Side-chain swaps in a nanobody against an archaeal HTH domain protein

The target was an HTH crp-type domain-containing protein from Hadesarchaea archaeon.

Target sequence: MVQMLKKERVYRELVWLAERKPSVTQRELASACGVSLNLVNSVVRELKRIGAVAVRPMGLAILNPAKILYAWASQRHLEEDLSLRCAINLPVHEIEKNMPGEVVFTAFSGWRLRVGQAPFDYRTVYVYVRPQALPIVSRLFSTLPRARGEANVFVMAVEDPHLFHRSEHQLAPVGQIFVDIYALPTTPTTDGFLRDILEKNPHLRL

Starting nanobody, numbered sequentially along the chain: QVQLVESGGGLVQPGRSLRLSCAASGYTVSSSVAAWYRQAPGKQRELVASILGNDLTKYADSVKGRFTISRDNGKNTVYLQMNSLKPEDTAVYYCNVDPDKYWGQGTQVTVSS

Co-folded model of the target and the binder:
């Protein structure tokens, strides 16, 4: 079973907190992420060195969320989390409507479904599931029309309780959506989505 | 600036219906995600219903078949139609847009004889 790096949970939580909490302790981060305090300390030390966070009496202050986002993005290897890929002969919006409640949308679908429109047309769907839900998704795909050619639906079965905890309305948090698109090959579509995300979330801009 | 104003709450008898409204200003609710949450005294806030940008809807198991989330793009308003109300539906109901970013002040729903 492929598992996302546990340090990604710390980046995800810090980006999520950037507009929500004035400070957070390293112990609170470890608890929220389900990771060791040593791992949190290691990530915080790295981020402090680049001026992304500061240690203060009340806990960590998040000084530059964009630096956290790009530190995370540089380490995101989305292709290593893929558990299932399929070519479904349906328009993207129909694929999205057919997905069961167990999925969390990320990448292009995650963004479009969050804000209601996309800056570019897209043809691929990326979703997360808990590993125990992978059979549900696989069975669903067997009931849908298949296509010849390259896969257009990508499923990541990940053992990451923090990801699912921070995923509201079957949508990955904005930071996850960003880093997952960032991990894809560069195209006008990826660039357009990344630009639109930053325009709508200016606290994440350098 | 974004403001969300809930209305339509009140005291009703079990089995009756209410329709909650969430009027938005400074934010366009058409084609974007919106949700209703509720919080009963002494309990954690829980998701009741959500509507995604493509109008895909999701409901808590406790309300499926009884509640319907919808929106009116012309009025920039999100609705929660609550049918067959039960005493356990008693709570403050909150509107939320742009996932967990903007919240209304809440509207009280009380289901009691």
């Amino acid at each position: 079973m492929v598992q996302m790096l546990k340090k990604e949970r710390v980046y995800r939580e810090l980006v999520w907190l950037a507009e929500r909490k004035p400070s957070v302790t390293q112990r609170e981060l470890a608890s929220a992420c389900g990771v060791s305090l040593n791992l949190v300390n290691s990530v915080v030390r790295e981020l402090k060195r680049i001026g992304a966070v500061a240690v203060r009496p009340m806990g960590l202050a998040i000084l530059n969320p964009a630096k956290i986002l790009y530190a995370w993005a540089s380490q995101r290897h989305l292709e290593e989390d893929l558990s299932l890929r399929c070519a479904i002969n349906l328009p993207v919006h129909e694929i999205e409507k057919n997905m069961p409640g167990e999925v969390v949308f990320t990448a292009f679908s995650g963004w479009r479904l969050r804000v209601g429109q996309a800056p570019f047309d897209y043809r691929t769907v990326y979703v997360y599931v808990r590993p125990q839900a992978l059979p549900i998704v696989s069975r669903l795909f067997s009931t849908l029309p298949r296509a010849r050619g390259e896969a257009n639906v990508f499923v990541m079965a990940v053992e990451d309780p923090h990801l699912f905890h921070r995923s509201e309305h079957q949508l990955a948090p904005v930071g996850q959506i960003f880093v997952d698109i960032y991990a894809l090959p560069t195209t006008p579509t990826t660039d357009g989505f990344l630009r639109d995300i930053l325009e709508k979330n200016p606290h994440l801009r350098l | 600036q974004v403001q969300l104003v809930e209305s339509g709450g009140g005291l009703v008898q079990p089995g009756r219906s209410l329709r909650l409204s969430c009027a938005a200003s400074g934010y366009t609710v058409s084609s974007s995600v919106a949700a209703w949450y509720r919080q009963a005294p002494g309990k954690q806030r829980e998701l009741v219903a959500s509507i995604l940008g493509n109008d895909l809807t999701k409901y808590a198991d406790s309300v499926k078949g009884r509640f319907t989330i919808s929106r009116d793009n012309g009025k920039n308003t999100v609705y929660l139609q609550m049918n067959s109300l039960k005493p356990e539906d008693t709570a403050v109901y909150y509107c939320n847009v742009d996932p967990d970013k903007y919240w209304g002040q809440g509207t009280q729903v009380t289901v009691s004889s």

All structures and outcomes here came from computation, and no affinity was measured.

The first step was p.Pro99Leu in the nanobody's CDR3, where the proline rested against target Arg114 and His169. The variant came out behind the starting design in the prediction. It had no reliable pose, but one possibility is that a flexible, branched side chain suited this surface less well than a compact ring.

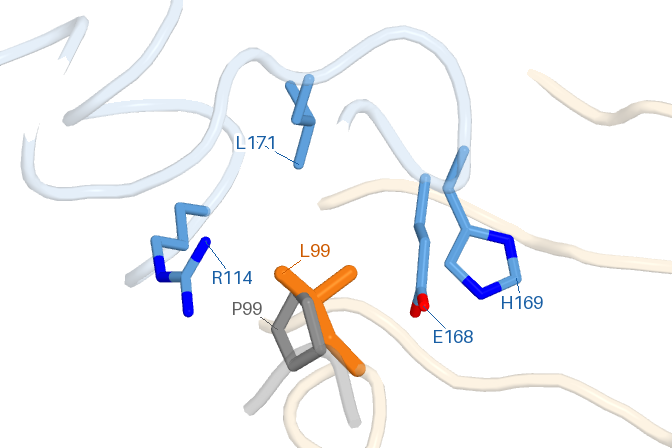
The p.Pro99Leu swap near target Arg114, Glu168, His169 and Leu171, with the old side chain gray, the new one orange and target residues blue. Only one of the repeated predictions is pictured each time, with dashes for its possible hydrogen bonds; the text counts only contacts that most of the models share.

Next door, p.Asp100Ala removed a CDR3 carboxylate that lay close to the like charge of target Glu168. The modelled interaction got weaker, and the nanobody could not be placed with confidence. Relieving an apparent repulsion was not enough, perhaps because the aspartate also did something useful that a methyl group could not.

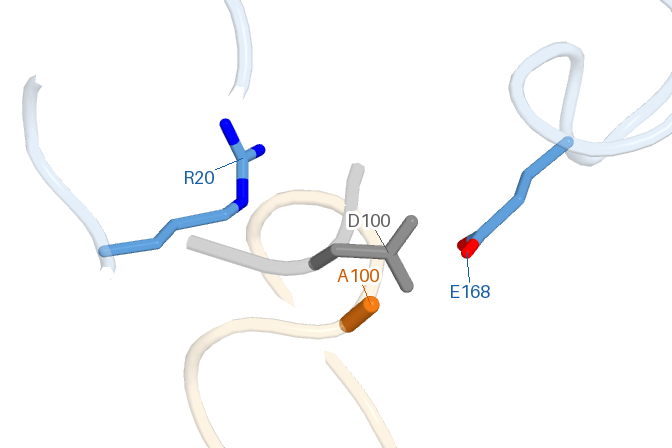
The p.Asp100Ala swap with target Arg20 and Glu168.

In CDR2, p.Gly53Pro replaced a residue whose backbone was hydrogen-bonded to that of target Leu113. This design fell far behind in the prediction and gave no dependable pose. Proline lacks an amide hydrogen and restricts the backbone, so it may have prevented a close approach that glycine allowed.

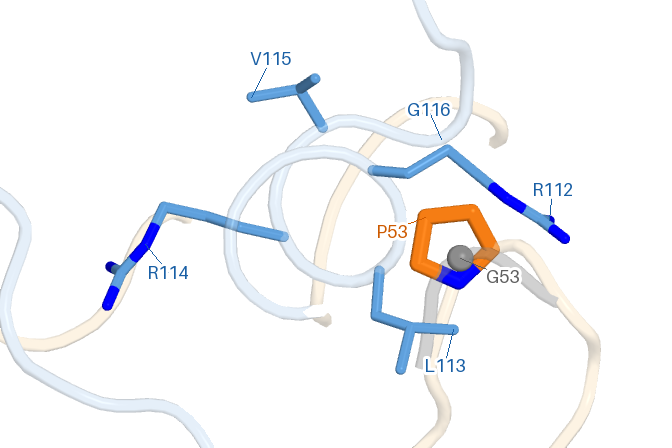
The p.Gly53Pro variant laid onto the earlier pose, beside target Arg112 through Gly116.

The adjacent swap, p.Leu52Thr, changed a CDR2 side chain that lay against target His169. The modelled interaction became much weaker, with no convincing arrangement of the complex. Threonine is shorter and more polar than leucine, and probably offered too little reach and nonpolar surface.

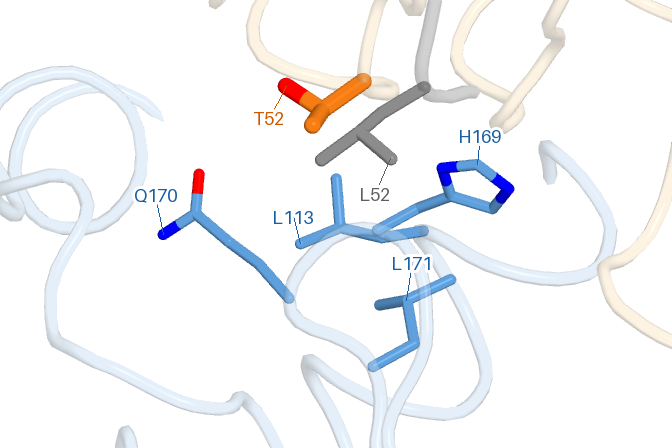
The p.Leu52Thr swap with target Leu113, His169, Gln170 and Leu171.

With p.Asn54Glu, a charge entered CDR2 where the asparagine had leaned on target Leu113. The prediction put it behind, so the starting design remained the running best. The new contacts were uncertain, though a carboxylate is costly to strip of water and may have been poorly suited to a nonpolar neighbor.

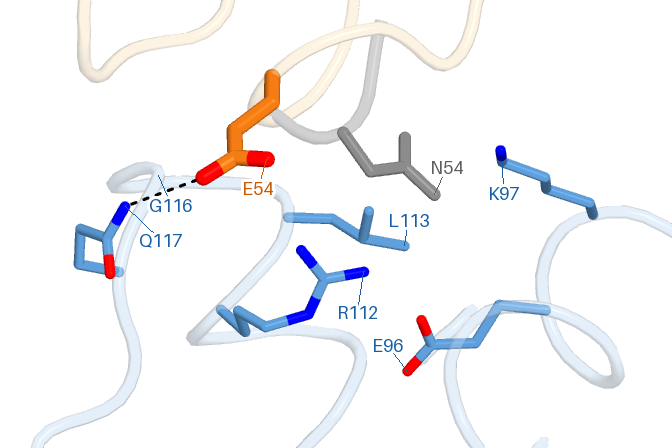
The p.Asn54Glu swap near target Glu96, Lys97, Arg112 and Leu113.

The step p.Pro99Phe returned to the CDR3 proline that touched target Arg114 and His169. It came out far ahead in the prediction and became the running best. Phe99 kept both partners and added target Glu168 and Leu171, while nanobody Asp100 formed a salt bridge with target Arg20. On the nanobody, Ser31 lost its packing against target Gly116, Tyr37 its hydrogen bond to target Glu168, and Leu52 its contact with target His169. A broad, flat ring can lie against arginine and histidine side chains, which may explain why phenylalanine outweighed these losses and did what leucine had not.

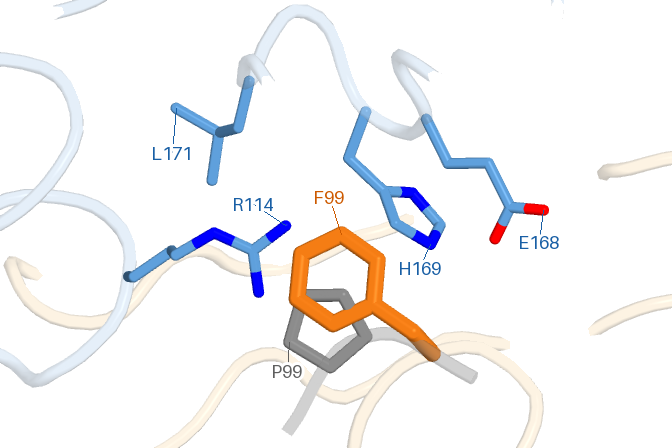
The p.Pro99Phe swap among target Arg114, Glu168, His169 and Leu171.

On this Phe99 background, p.Leu52Tyr enlarged a CDR2 residue that now sat against target Leu113. The variant came out about level in the prediction and was not retained. Tyr52 touched target Leu113, His169 and Leu171 and hydrogen-bonded to the His169 backbone, but nanobody Ser50 lost its contact with that histidine. The gains and the loss may have cancelled out.

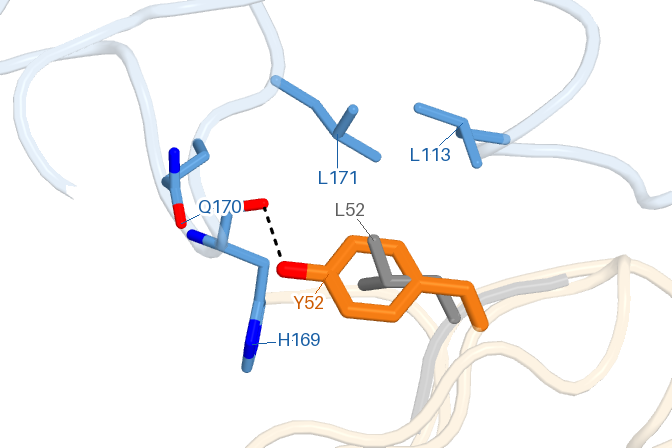
The p.Leu52Tyr swap with target Leu113, His169, Gln170 and Leu171.

In CDR1, p.Ser31Asn replaced a serine that only grazed target Arg114 and Val115. The modelled interaction was essentially unchanged, and the serine stayed. Asn31 made a backbone-to-backbone hydrogen bond with target Gly116. Serine had made the same bond in the starting design, so the longer side chain probably offered little of its own.

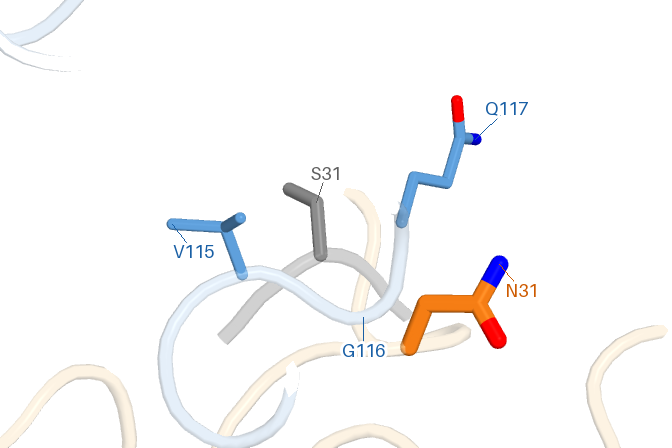
The p.Ser31Asn swap beside target Val115, Gly116 and Gln117.

The swap p.Asp100Asn neutralized the CDR3 aspartate now paired with target Arg20. In the prediction it finished behind the running best. Asn100 hydrogen-bonded to target Glu168, and the salt bridge was gone. Since the two side chains have similar shapes, the comparison suggested that the negative charge mattered, consistent with the earlier alanine result.

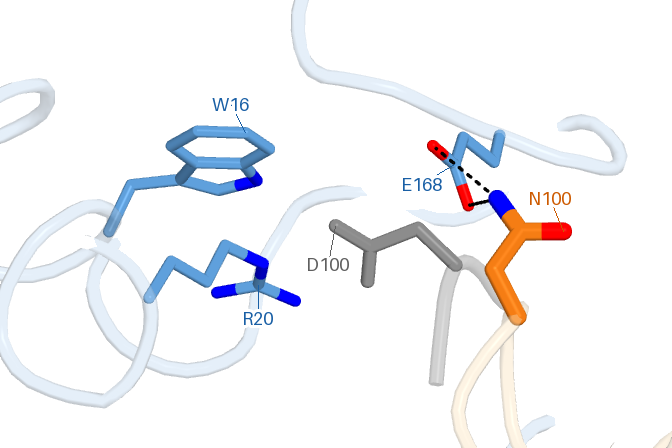
The p.Asp100Asn swap with target Trp16, Arg20 and Glu168.

Back in CDR2, p.Asn54Leu put a hydrocarbon side chain in place of the amide that touched target Leu113. The modelled interaction got stronger, and the design carrying both Leu54 and Phe99 became the running best. The leucine settled against target His93 and Arg112. A histidine ring and an arginine's aliphatic stem both offer surface for nonpolar packing, which plausibly favored leucine over asparagine or glutamate.

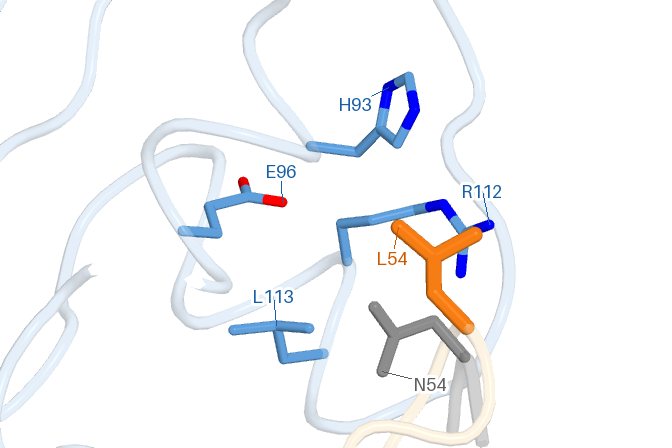
The p.Asn54Leu swap near target His93, Glu96, Arg112 and Leu113.

Next came p.Gly53Trp, at the CDR2 glycine that still shared a backbone hydrogen bond with target Leu113. The prediction placed it far behind, and no trustworthy pose emerged. Together with the proline result, this suggested that the position needed glycine's small size, its backbone freedom, or both.

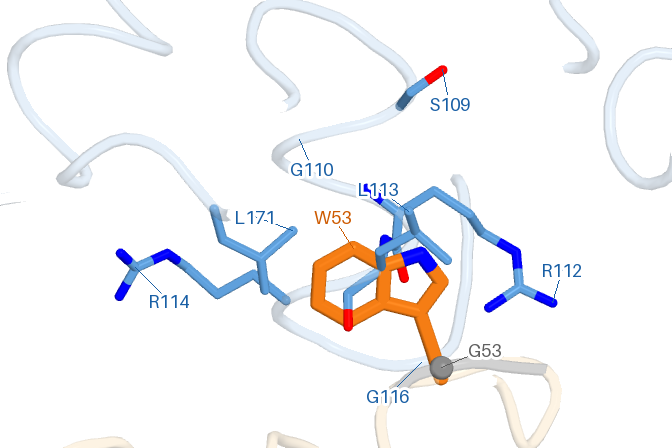
The p.Gly53Trp variant laid onto the earlier pose, near target Arg112, Leu113, Arg114 and Leu171.

In p.Ser30Val, the residue replaced was a CDR1 serine in only faint contact with target Val115 and Gly116. The modelled interaction weakened sharply. Val30 found no lasting partner, and nanobody Leu54 left target His93 and Arg112, while nanobody Ser50 lost a hydrogen bond to target His169. Nanobody Val33 gained contact with target Arg114, as did nanobody Leu52 with target Leu113 and His169. Such distant changes suggested that the serine influenced loop shape or the seating of the whole domain.

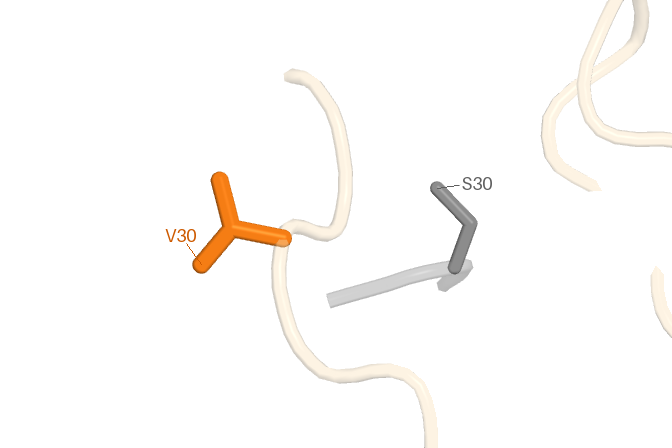
The p.Ser30Val swap, with the old binder laid onto the new pose and no target residue close enough to draw.

Further along CDR1, p.Ser32Trp introduced a large ring where serine brushed target Arg114 and Val115. This variant came out behind in the prediction. Trp32 merely skimmed Arg114, although nanobody Val33 gained packing against that arginine. The added bulk found little to hold, but the contacts did not clearly explain the decline.

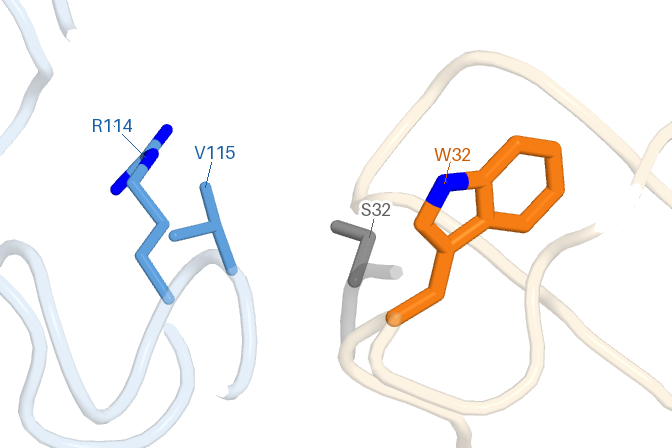
The p.Ser32Trp swap with target Arg114 and Val115.

The swap p.Ser30Gly removed the side chain of the CDR1 serine lying lightly against target Val115 and Gly116. The modelled interaction got much weaker. Gly30 had no stable contact, and nanobody Ser50 and Leu54 lost the same interactions as with valine. New contacts from nanobody Val33 to target Arg114, and from nanobody Tyr37 and Leu52 to target His169, did not compensate. With both a larger and a smaller residue behind, serine's hydroxyl or backbone preference may have been supporting the loop.

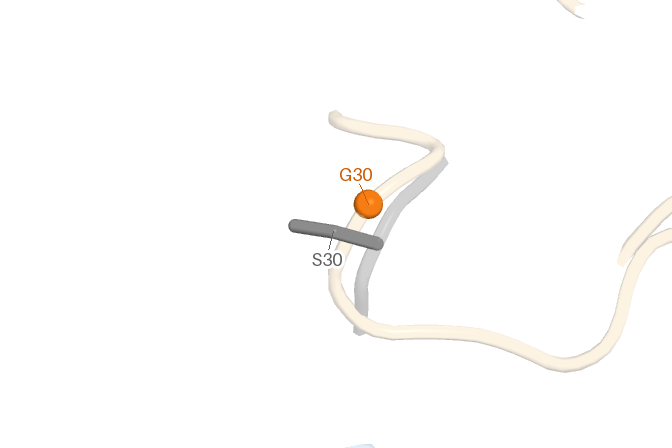
The p.Ser30Gly swap, with no target residue close enough to draw.

At the end of CDR1, p.Ala35Ile enlarged a residue that just reached target His169. It trailed the running best by a wide margin in the prediction, and its placement was unresolved. The branched side chain may have crowded the histidine or the nanobody residues around it.

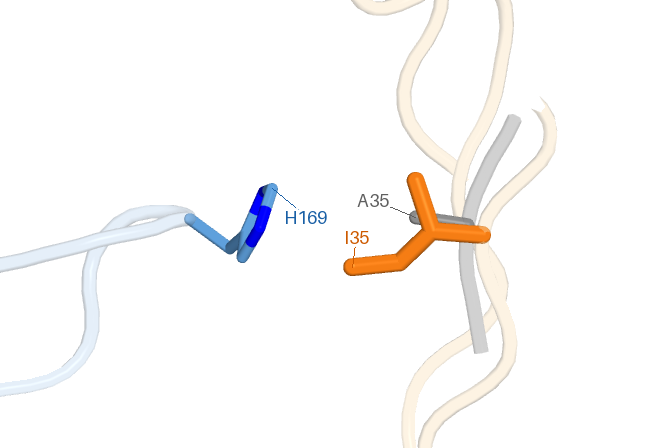
The p.Ala35Ile swap beside target His169.

In CDR3, p.Phe99Glu exchanged the ring touching target Arg114, Glu168, His169 and Leu171 for a carboxylate. The modelled interaction became far weaker, and no credible pose remained. Although glutamate might in principle have paired with Arg114, it probably gave up the broad packing while bringing a like charge near Glu168.

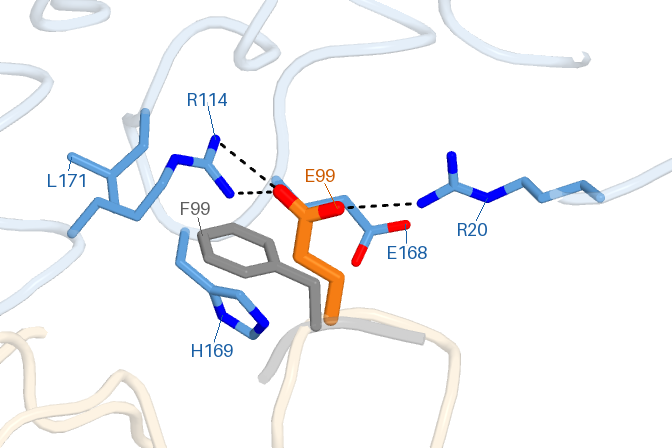
The p.Phe99Glu swap with target Arg20, Arg114, Glu168, His169 and Leu171.

The step p.Ser32Gly trimmed the CDR1 serine at the fringe of target Arg114 and Val115. It came out far behind in the prediction. Gly32 kept those faint contacts, but nanobody Leu54 lost target His93 and Arg112. Nanobody Leu52 picked up target Leu113 and His169, and nanobody Asp55 formed a salt bridge with target Lys97. Added flexibility may have shifted the fit, and given the tryptophan result, a small polar residue seemed to suit this position best.

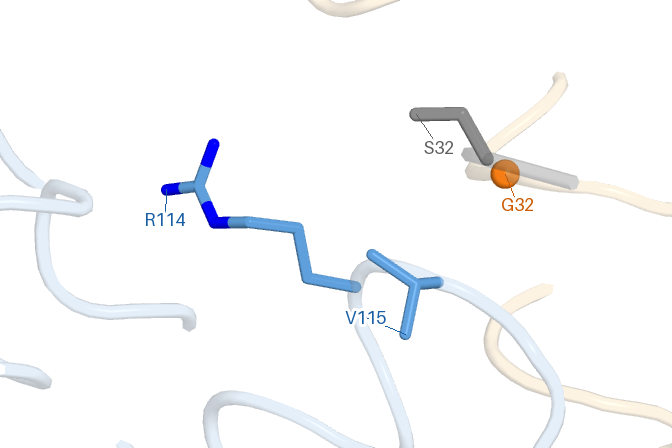
The p.Ser32Gly swap with target Arg114 and Val115.

The best design overall therefore carried p.Asn54Leu and p.Pro99Phe. It came out far ahead of the starting nanobody in the prediction, with a confidently modelled interface.

Final nanobody: QVQLVESGGGLVQPGRSLRLSCAASGYTVSSSVAAWYRQAPGKQRELVASILGLDLTKYADSVKGRFTISRDNGKNTVYLQMNSLKPEDTAVYYCNVDFDKYWGQGTQVTVSS

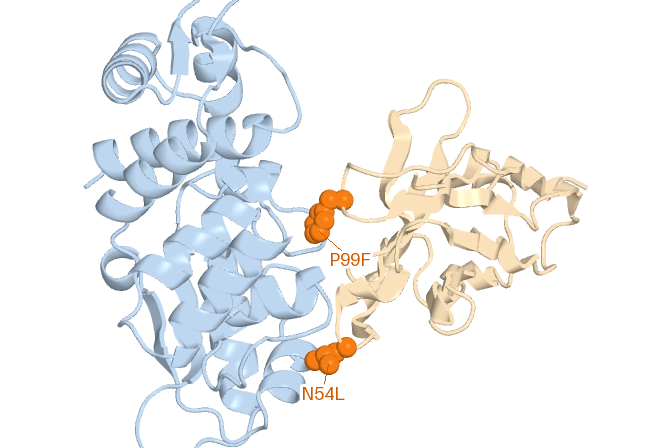
The whole final complex, with the target pale blue, the nanobody pale orange and the side chains that differ from the start as orange spheres.

For this target, the predictions favored an aromatic ring at nanobody position 99, spanning target Arg114, Glu168, His169 and Leu171, and a negative charge at position 100, facing target Arg20. In CDR2 they favored a large side chain at 52, either leucine or tyrosine, glycine at 53 for backbone pairing with target Leu113, and nonpolar leucine at 54 against target His93 and Arg112. Nanobody Val33, Leu47 and Ser50 gathered around target His169, while nanobody Leu56 met target Lys97 and Leu113 and nanobody Lys58 hydrogen-bonded to target Gln170, although none of these positions was varied.

The predictions argued against glutamate at nanobody position 54 or 99, leucine at 99, threonine at 52, proline or bulk at 53, and loss of the charge at 100. They also favored keeping nanobody Ser30, Ser32 and Ala35, where every replacement weakened the modelled interaction even though the original residues hardly touched the target.